Biochemist: The target is the bacterial molybdopterin synthase catalytic subunit: MIAEITRAKIDGWRFDLRAHPQPQAGAEVVFTGVVRDTEGGRRIGALVYEHYEGMAQKELEKLALGAAERFGILDLRCVHRVGVIPVHEAAIVVLVRSKHRAEGFAAASWFMDRLKEVVPIWKTGSREA

The starting antibody Fv, numbered sequentially along each chain, is: VH: EVQLQQSGPELVRPGASMKISCKASGYTLTNSFSNWVKQSHGKNLEWIGLIFLAKGGTSYNQKFKGKATLTVDKSSSTAYMELLSLTSEDSAVYYCARLYYNVNSGFRLQYWGQGTTLTVSS VL: QAVVTQESALTTSPGETVTLTCRSSTGAVTTSNYANWVQEKPDHLFTGLIGGTSNRLPGVPARFSGSLIGDKAALTITGAQTEDEAIYFCALDYSSTWVFGGGTKLTVL

Here is the predicted structure of the unmutated complex.
Amino acid sequence: MIAEITRAKIDGWRFDLRAHPQPQAGAEVVFTGVVRDTEGGRRIGALVYEHYEGMAQKELEKLALGAAERFGILDLRCVHRVGVIPVHEAAIVVLVRSKHRAEGFAAASWFMDRLKEVVPIWKTGSREA
Amino acid sequence: EVQLQQSGPELVRPGASMKISCKASGYTLTNSFSNWVKQSHGKNLEWIGLIFLAKGGTSYNQKFKGKATLTVDKSSSTAYMELLSLTSEDSAVYYCARLYYNVNSGFRLQYWGQGTTLTVSS
Amino acid sequence: QAVVTQESALTTSPGETVTLTCRSSTGAVTTSNYANWVQEKPDHLFTGLIGGTSNRLPGVPARFSGSLIGDKAALTITGAQTEDEAIYFCALDYSSTWVFGGGTKLTVL
């Protein structure tokens, strides 16, 4: 179980979500939230994210543990990037490991919905293309 | 410019519940939090908790868990605090204060409501 | 829970420089505590002065400044005015849990 918030690029960053082995896993579900080239109908070059340091970390960890408890998955790990995030780069990567695929998909979807509902990470603006 | 208007003073009986509103007038800012503060006799300020106005996530002072519940109506930009199982020790002036984040200046308790006086009669 | 400690009272004169301090029971105050300074004037009038340790809020007179001095957050009033007579609270953030100090009553004679 791990949740991390970083300003570093997570596409090429050395964070290895699989560094902690899970030999019982029969399924991995990976969600990557990628910055699109439009925001509010306009072309952009980057999105800018901010967060409440401390609280955002604690809320993410609670959700990861809650997903494991609620869906019976083996683990959920995630990394969320903040700051200026260029188009086509990842803003978040989530790894769910489970025995079977059904609970893995359910946990990933629930986690992302809850993240958007309660975690104090937000967009503050964009940069031109 | 943000001005915070709180609901008016309340006189309630022990055991009752009550809800204080805090509405921003004029300009409404996203990416902000509503803090709630209790001021008791002797001028002490106690932080009760905060709520993220854009989403509704909360953080509470452990002392007030079970006593206070924070909510937000996003459509009206109104924050609420409900106080439960009131006793005479809950009699105080309660404030909302808006906490704003700026990447260059950090967190700022910039705007304060006028206060809501709660009196719990015996 | 952390305890935030301030001087209970300080006295200064118009034109003098006065510094109020804000100490944390958990150790040195850092920029990660986002120290805020709030002024209370009569009839429960609260005004934010400083946020994020040192950032003067809009409309706050330039004589107010915030800093870290040693292990404490500090509010300095350079050239105090009679209207600065008030109670000053500091507030520190501990990873989304805020704690207020007991307040300093500043008297300007």

Structural biologist: All structures and outcomes here are model predictions, untested by experiment.

Biochemist: What does H:Phe33Tyr/H:Phe52Lys do in the heavy chain?

Structural biologist: Both phenylalanines, in CDR-H1 and CDR-H2, rest against the target's Pro120 and Trp122, and H:Phe33 also meets its Tyr52. This candidate is predicted to bind worse. No reliable pose emerges; added polarity may suit this nonpolar patch poorly, but neither replacement is isolated.

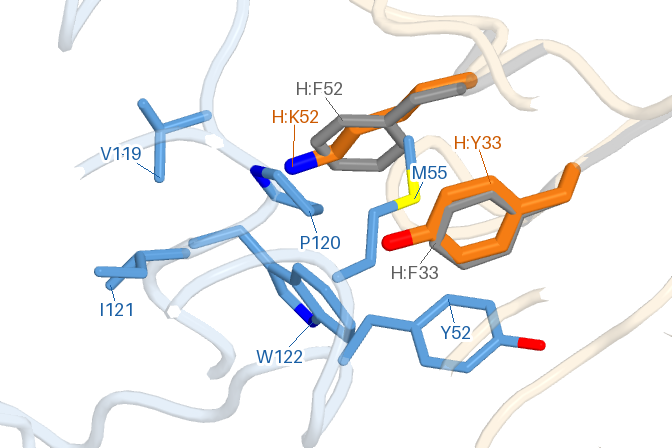
H:Phe33Tyr/H:Phe52Lys overlaid on the earlier pose near Tyr52, Pro120 and Trp122, with old side chains gray, new ones orange and target residues blue. Only one of the repeated predictions is pictured each time, with dashes for its possible hydrogen bonds; the text goes by what most predictions agree on, which may be fewer bonds.

Biochemist: And L:Ser96Gly in the light chain?

Structural biologist: This CDR-L3 serine sits against the target's Tyr52 and Met55. The modelled interface improves, making this the current lead. Glycine only grazes them, so relief from crowding or an awkwardly placed hydroxyl may explain it.

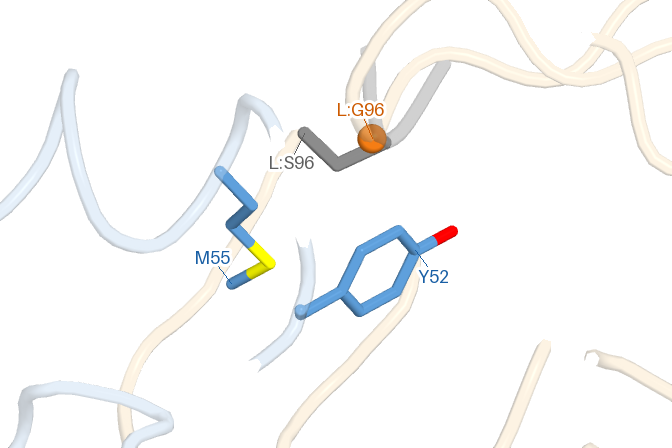
L:Ser96Gly beside the target's Tyr52 and Met55.

Biochemist: What about L:Ser95Thr/L:Gly96Asp?

Structural biologist: L:Ser95 contacts the target's Gly54 and hydrogen-bonds through its backbone to Lys58, while L:Gly96 brushes Tyr52 and Met55. The pair is expected to hurt. Aspartate meets Met55 and forms a salt bridge with Lys58, but the backbone bond disappears, as does H:Leu99's contact with Tyr52. The bridge may not repay those losses.

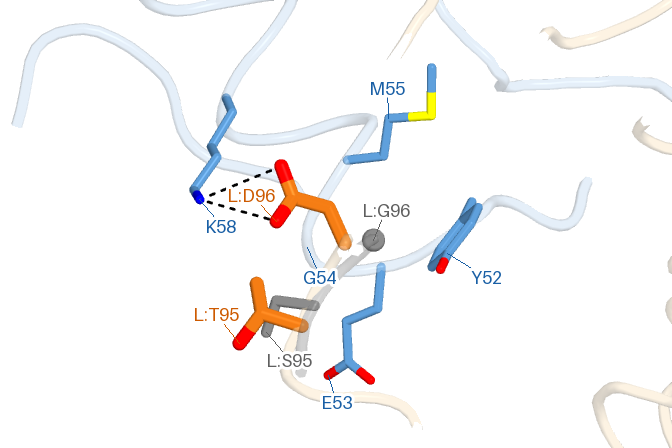
L:Ser95Thr/L:Gly96Asp near the target's Tyr52, Gly54, Met55 and Lys58.

Biochemist: How does H:Gly57Ala/H:Phe107Met fare?

Structural biologist: H:Gly57 in CDR-H2 skims the target's Met55 and Val118; H:Phe107 in CDR-H3 leans on Tyr52. It is a predicted gain, and both replacements stay. Alanine's methyl settles against Val118, and flexible methionine keeps the Tyr52 contact. Either could improve the nonpolar fit.

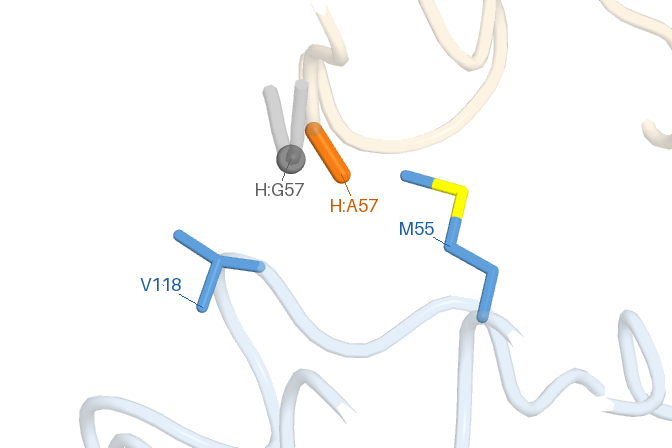
H:Gly57Ala beside the target's Met55 and Val118.

Biochemist: And L:Thr97Val?

Structural biologist: This CDR-L3 threonine only just reaches the target's Lys58. Predicted binding is essentially unchanged, so the current lead stands. Valine is equally peripheral, suggesting the hydroxyl contributes little.

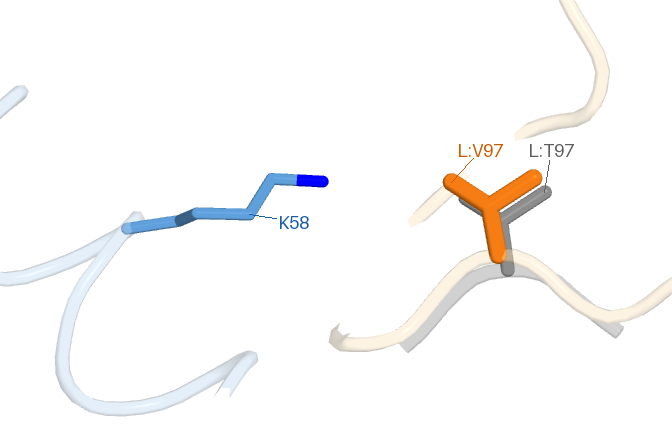
L:Thr97Val near the target's Lys58.

Biochemist: What happens with L:Tyr34Ser/L:Gly96Ala?

Structural biologist: L:Tyr34 in CDR-L1 grazes the target's Glu53, and L:Gly96 lightly touches Tyr52 and Met55. The modelled interface is about as good, and neither is kept. Alanine fits against Tyr52 and Met55, but serine makes no lasting contact and L:Ser95 leaves Gly54. These small shifts may cancel.

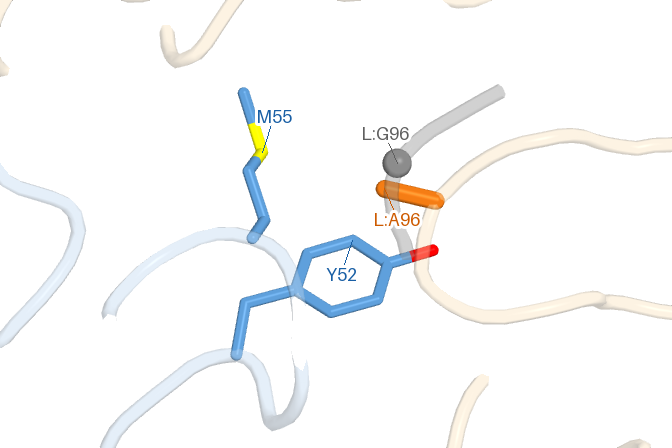
L:Gly96Ala beside the target's Tyr52 and Met55.

Biochemist: What about H:Phe33Arg?

Structural biologist: The phenyl ring touches the target's Tyr52, Pro120 and Trp122. This candidate is far less likely to bind, by the model. Its pose is uncertain, but a flexible, charged side chain is probably a poor substitute among those rings.

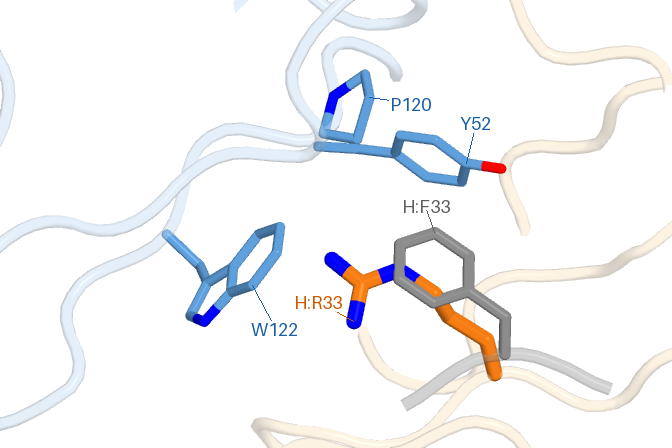
H:Phe33Arg overlaid on the earlier pose, with the target's Tyr52, Pro120 and Trp122.

Biochemist: And L:Thr30Ala/L:Asp93Glu?

Structural biologist: L:Thr30 in CDR-L1 has no stable target contact; L:Asp93 in CDR-L3 lies against the target's Tyr52 and hydrogen-bonds to it. The result is a large predicted loss. Glutamate keeps both interactions and alanine stays clear of the target, so contacts don't explain it. The longer acid might strain the site, or the threonine might support its loop.

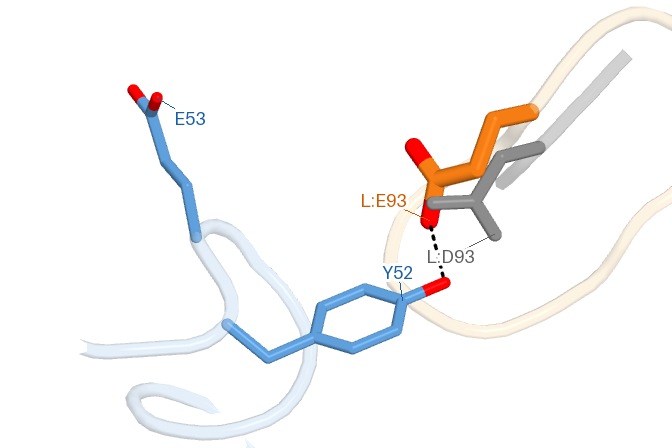
L:Asp93Glu near the target's Tyr52 and Glu53.

Biochemist: How about H:Phe33Trp/H:Met107Lys?

Structural biologist: H:Phe33 spans the target's Tyr52, Pro120 and Trp122, while H:Met107 rests on Tyr52. The modelled interface deteriorates. Tryptophan keeps both aromatic partners but loses Pro120. Lysine retains Tyr52 and adds a hydrogen bond to Glu53's backbone, and H:Ser59 gains Met55. The bulkier ring or the new charge may outweigh those additions.

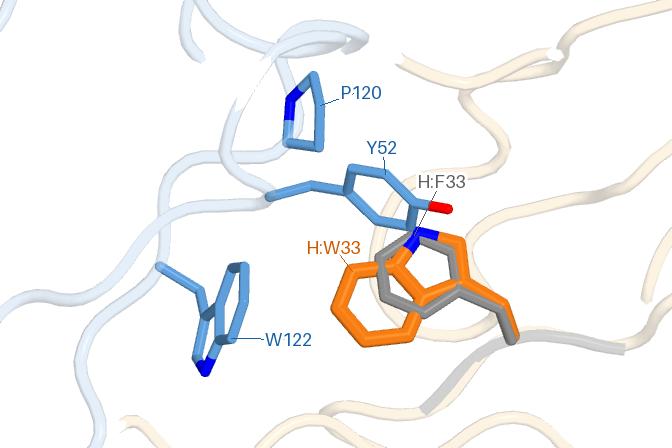
H:Phe33Trp with the target's Tyr52, Pro120 and Trp122.

Biochemist: What does L:Thr97Ile do?

Structural biologist: The threonine makes only glancing contact with the target's Lys58. The replacement is expected to make little difference and is not retained. Isoleucine, like valine, hardly reaches Lys58, so extra nonpolar bulk apparently finds nothing to cover.

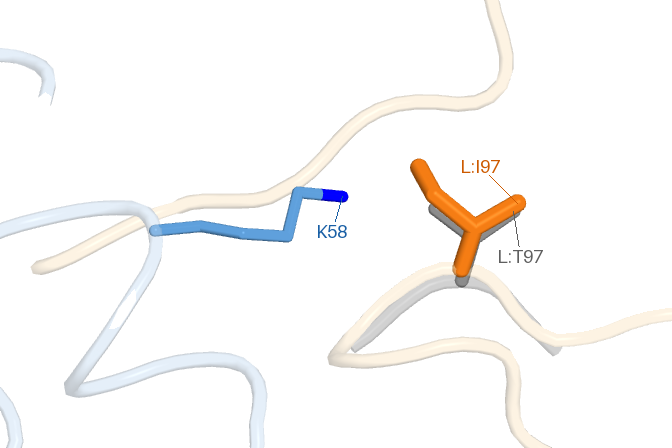
L:Thr97Ile near the target's Lys58.

Biochemist: And H:Thr58His/H:Tyr101Ile?

Structural biologist: H:Thr58 in CDR-H2 brushes the target's Met55; H:Tyr101 in CDR-H3 lies against Trp122. This candidate is predicted to bind better and becomes the current lead. Isoleucine touches both Tyr52 and Trp122, while histidine remains marginal.

CDR-H2 contacts also shift: H:Gly56 gains a backbone-to-backbone hydrogen bond with Glu117, H:Ala57 trades Val118 for Pro120, and H:Ser59 meets Met55, while H:Phe52 loses Pro120 and H:Lys55 loses Lys116. Isoleucine's fit or this rearrangement could be responsible.

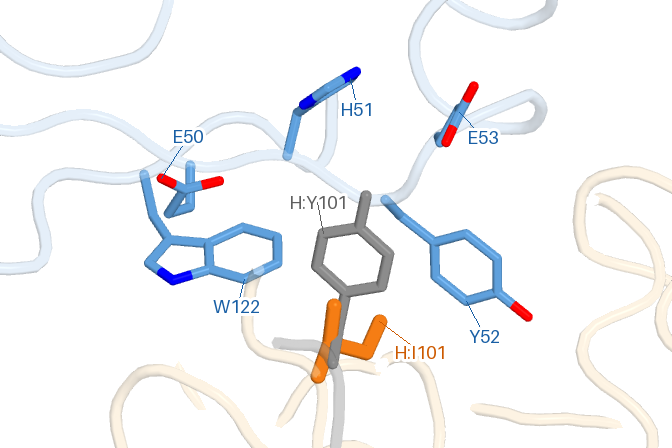
H:Tyr101Ile near the target's Glu50, Tyr52 and Trp122.

Biochemist: What about H:Ser105Lys/H:Gln110Val?

Structural biologist: Neither CDR-H3 residue consistently touches the target. Predicted binding stays about level, so the current lead remains. The replacements don't engage it either. Elsewhere, H:Val103's backbone bonds to the target's Glu50, H:Arg108 takes over from H:Met107 on Tyr52, H:Phe52 regains Pro120 and H:Ser59 loses Met55, apparently an even exchange.

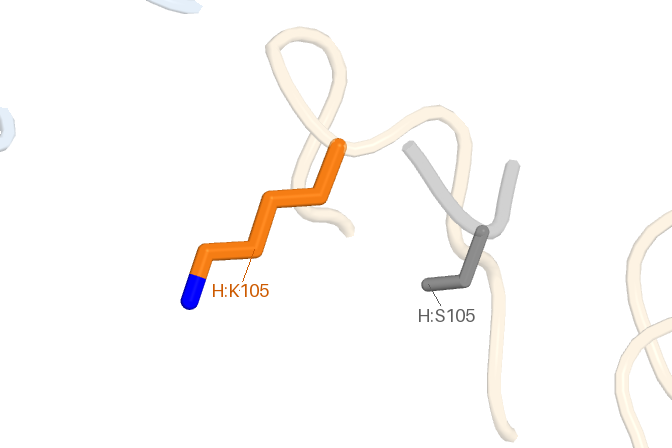
H:Ser105Lys with the old binder overlaid on the new pose and no target residue close enough to draw.

Biochemist: And H:Phe33Thr?

Structural biologist: That ring bridges the target's Tyr52, Pro120 and Trp122. The replacement is expected to hurt badly. Threonine holds none of them, probably being too short. H:Phe52 picks up Tyr52, Met55 and Pro120, but H:Ala57 loses Pro120 and H:Ser59 loses Met55, so the neighboring ring seems unable to compensate.

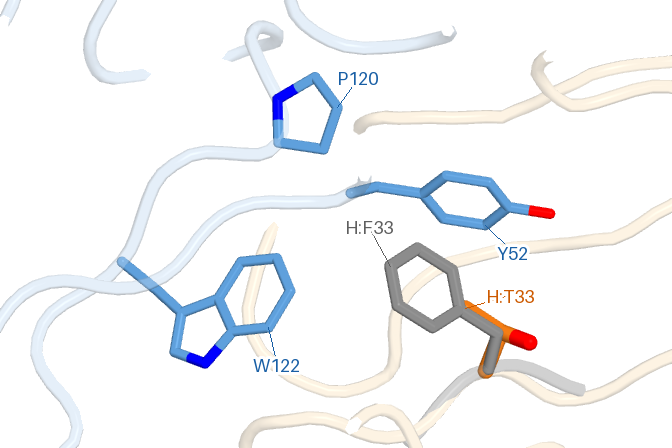
H:Phe33Thr with the target's Tyr52, Pro120 and Trp122.

Biochemist: How does H:Phe33Tyr/L:Tyr34Arg fare?

Structural biologist: H:Phe33 has the same three partners, and L:Tyr34 now hydrogen-bonds to the target's Glu53. The model makes this candidate less likely to bind. The new tyrosine keeps only Tyr52, and arginine bonds to Glu53's backbone. H:Leu50 loses Tyr52 and H:Ser59 loses Met55. The added hydroxyl may disturb the packing, though arginine could share responsibility.

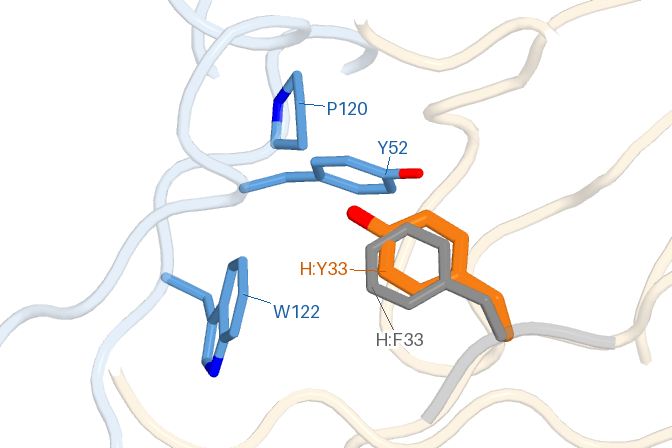
H:Phe33Tyr with the target's Tyr52, Pro120 and Trp122.

Biochemist: Which design is best overall?

Structural biologist: The one combining L:Ser96Gly, H:Gly57Ala/H:Phe107Met and H:Thr58His/H:Tyr101Ile. It is predicted to bind far better than the start, with a confidently modelled interface. Its sequence is: VH: EVQLQQSGPELVRPGASMKISCKASGYTLTNSFSNWVKQSHGKNLEWIGLIFLAKGAHSYNQKFKGKATLTVDKSSSTAYMELLSLTSEDSAVYYCARLYINVNSGMRLQYWGQGTTLTVSS VL: QAVVTQESALTTSPGETVTLTCRSSTGAVTTSNYANWVQEKPDHLFTGLIGGTSNRLPGVPARFSGSLIGDKAALTITGAQTEDEAIYFCALDYSGTWVFGGGTKLTVL

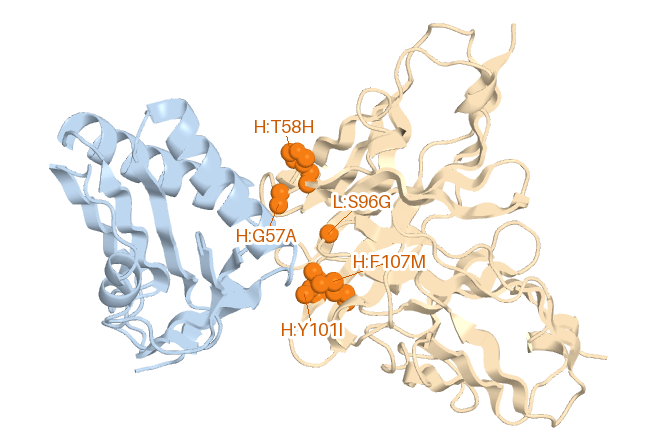
The final complex, with the target pale blue, the binder pale orange and side chains differing from the start as orange spheres.

Biochemist: So what does this target want from a binder?

Structural biologist: The predictions favor nonpolar packing around its Tyr52, Pro120 and Trp122. H:Phe33 touches all three, and every candidate replacing it is predicted to bind worse, although only arginine and threonine appear alone. H:Phe52, H:Leu50, H:Leu99, H:Ile101, H:Met107 and little H:Ala57 complete that surface.

Hydrogen bonds frame it: L:Asp93 and L:Trp98 to the target's Tyr52, L:Tyr34 to Glu53, L:Ser95's backbone to Lys58, and H:Lys55 and H:Gly56 to the backbone at Val119, Ile121 and Glu117.

The predictions also favor a tiny residue at L:96, glycine or perhaps alanine, while L:97, H:105 and H:110 tolerate the replacements tried. They argue against altering H:Phe33 and, less certainly because those replacements come paired, against lengthening L:Asp93 or putting charge at H:52, H:107 or L:96, even where it adds a hydrogen bond or salt bridge.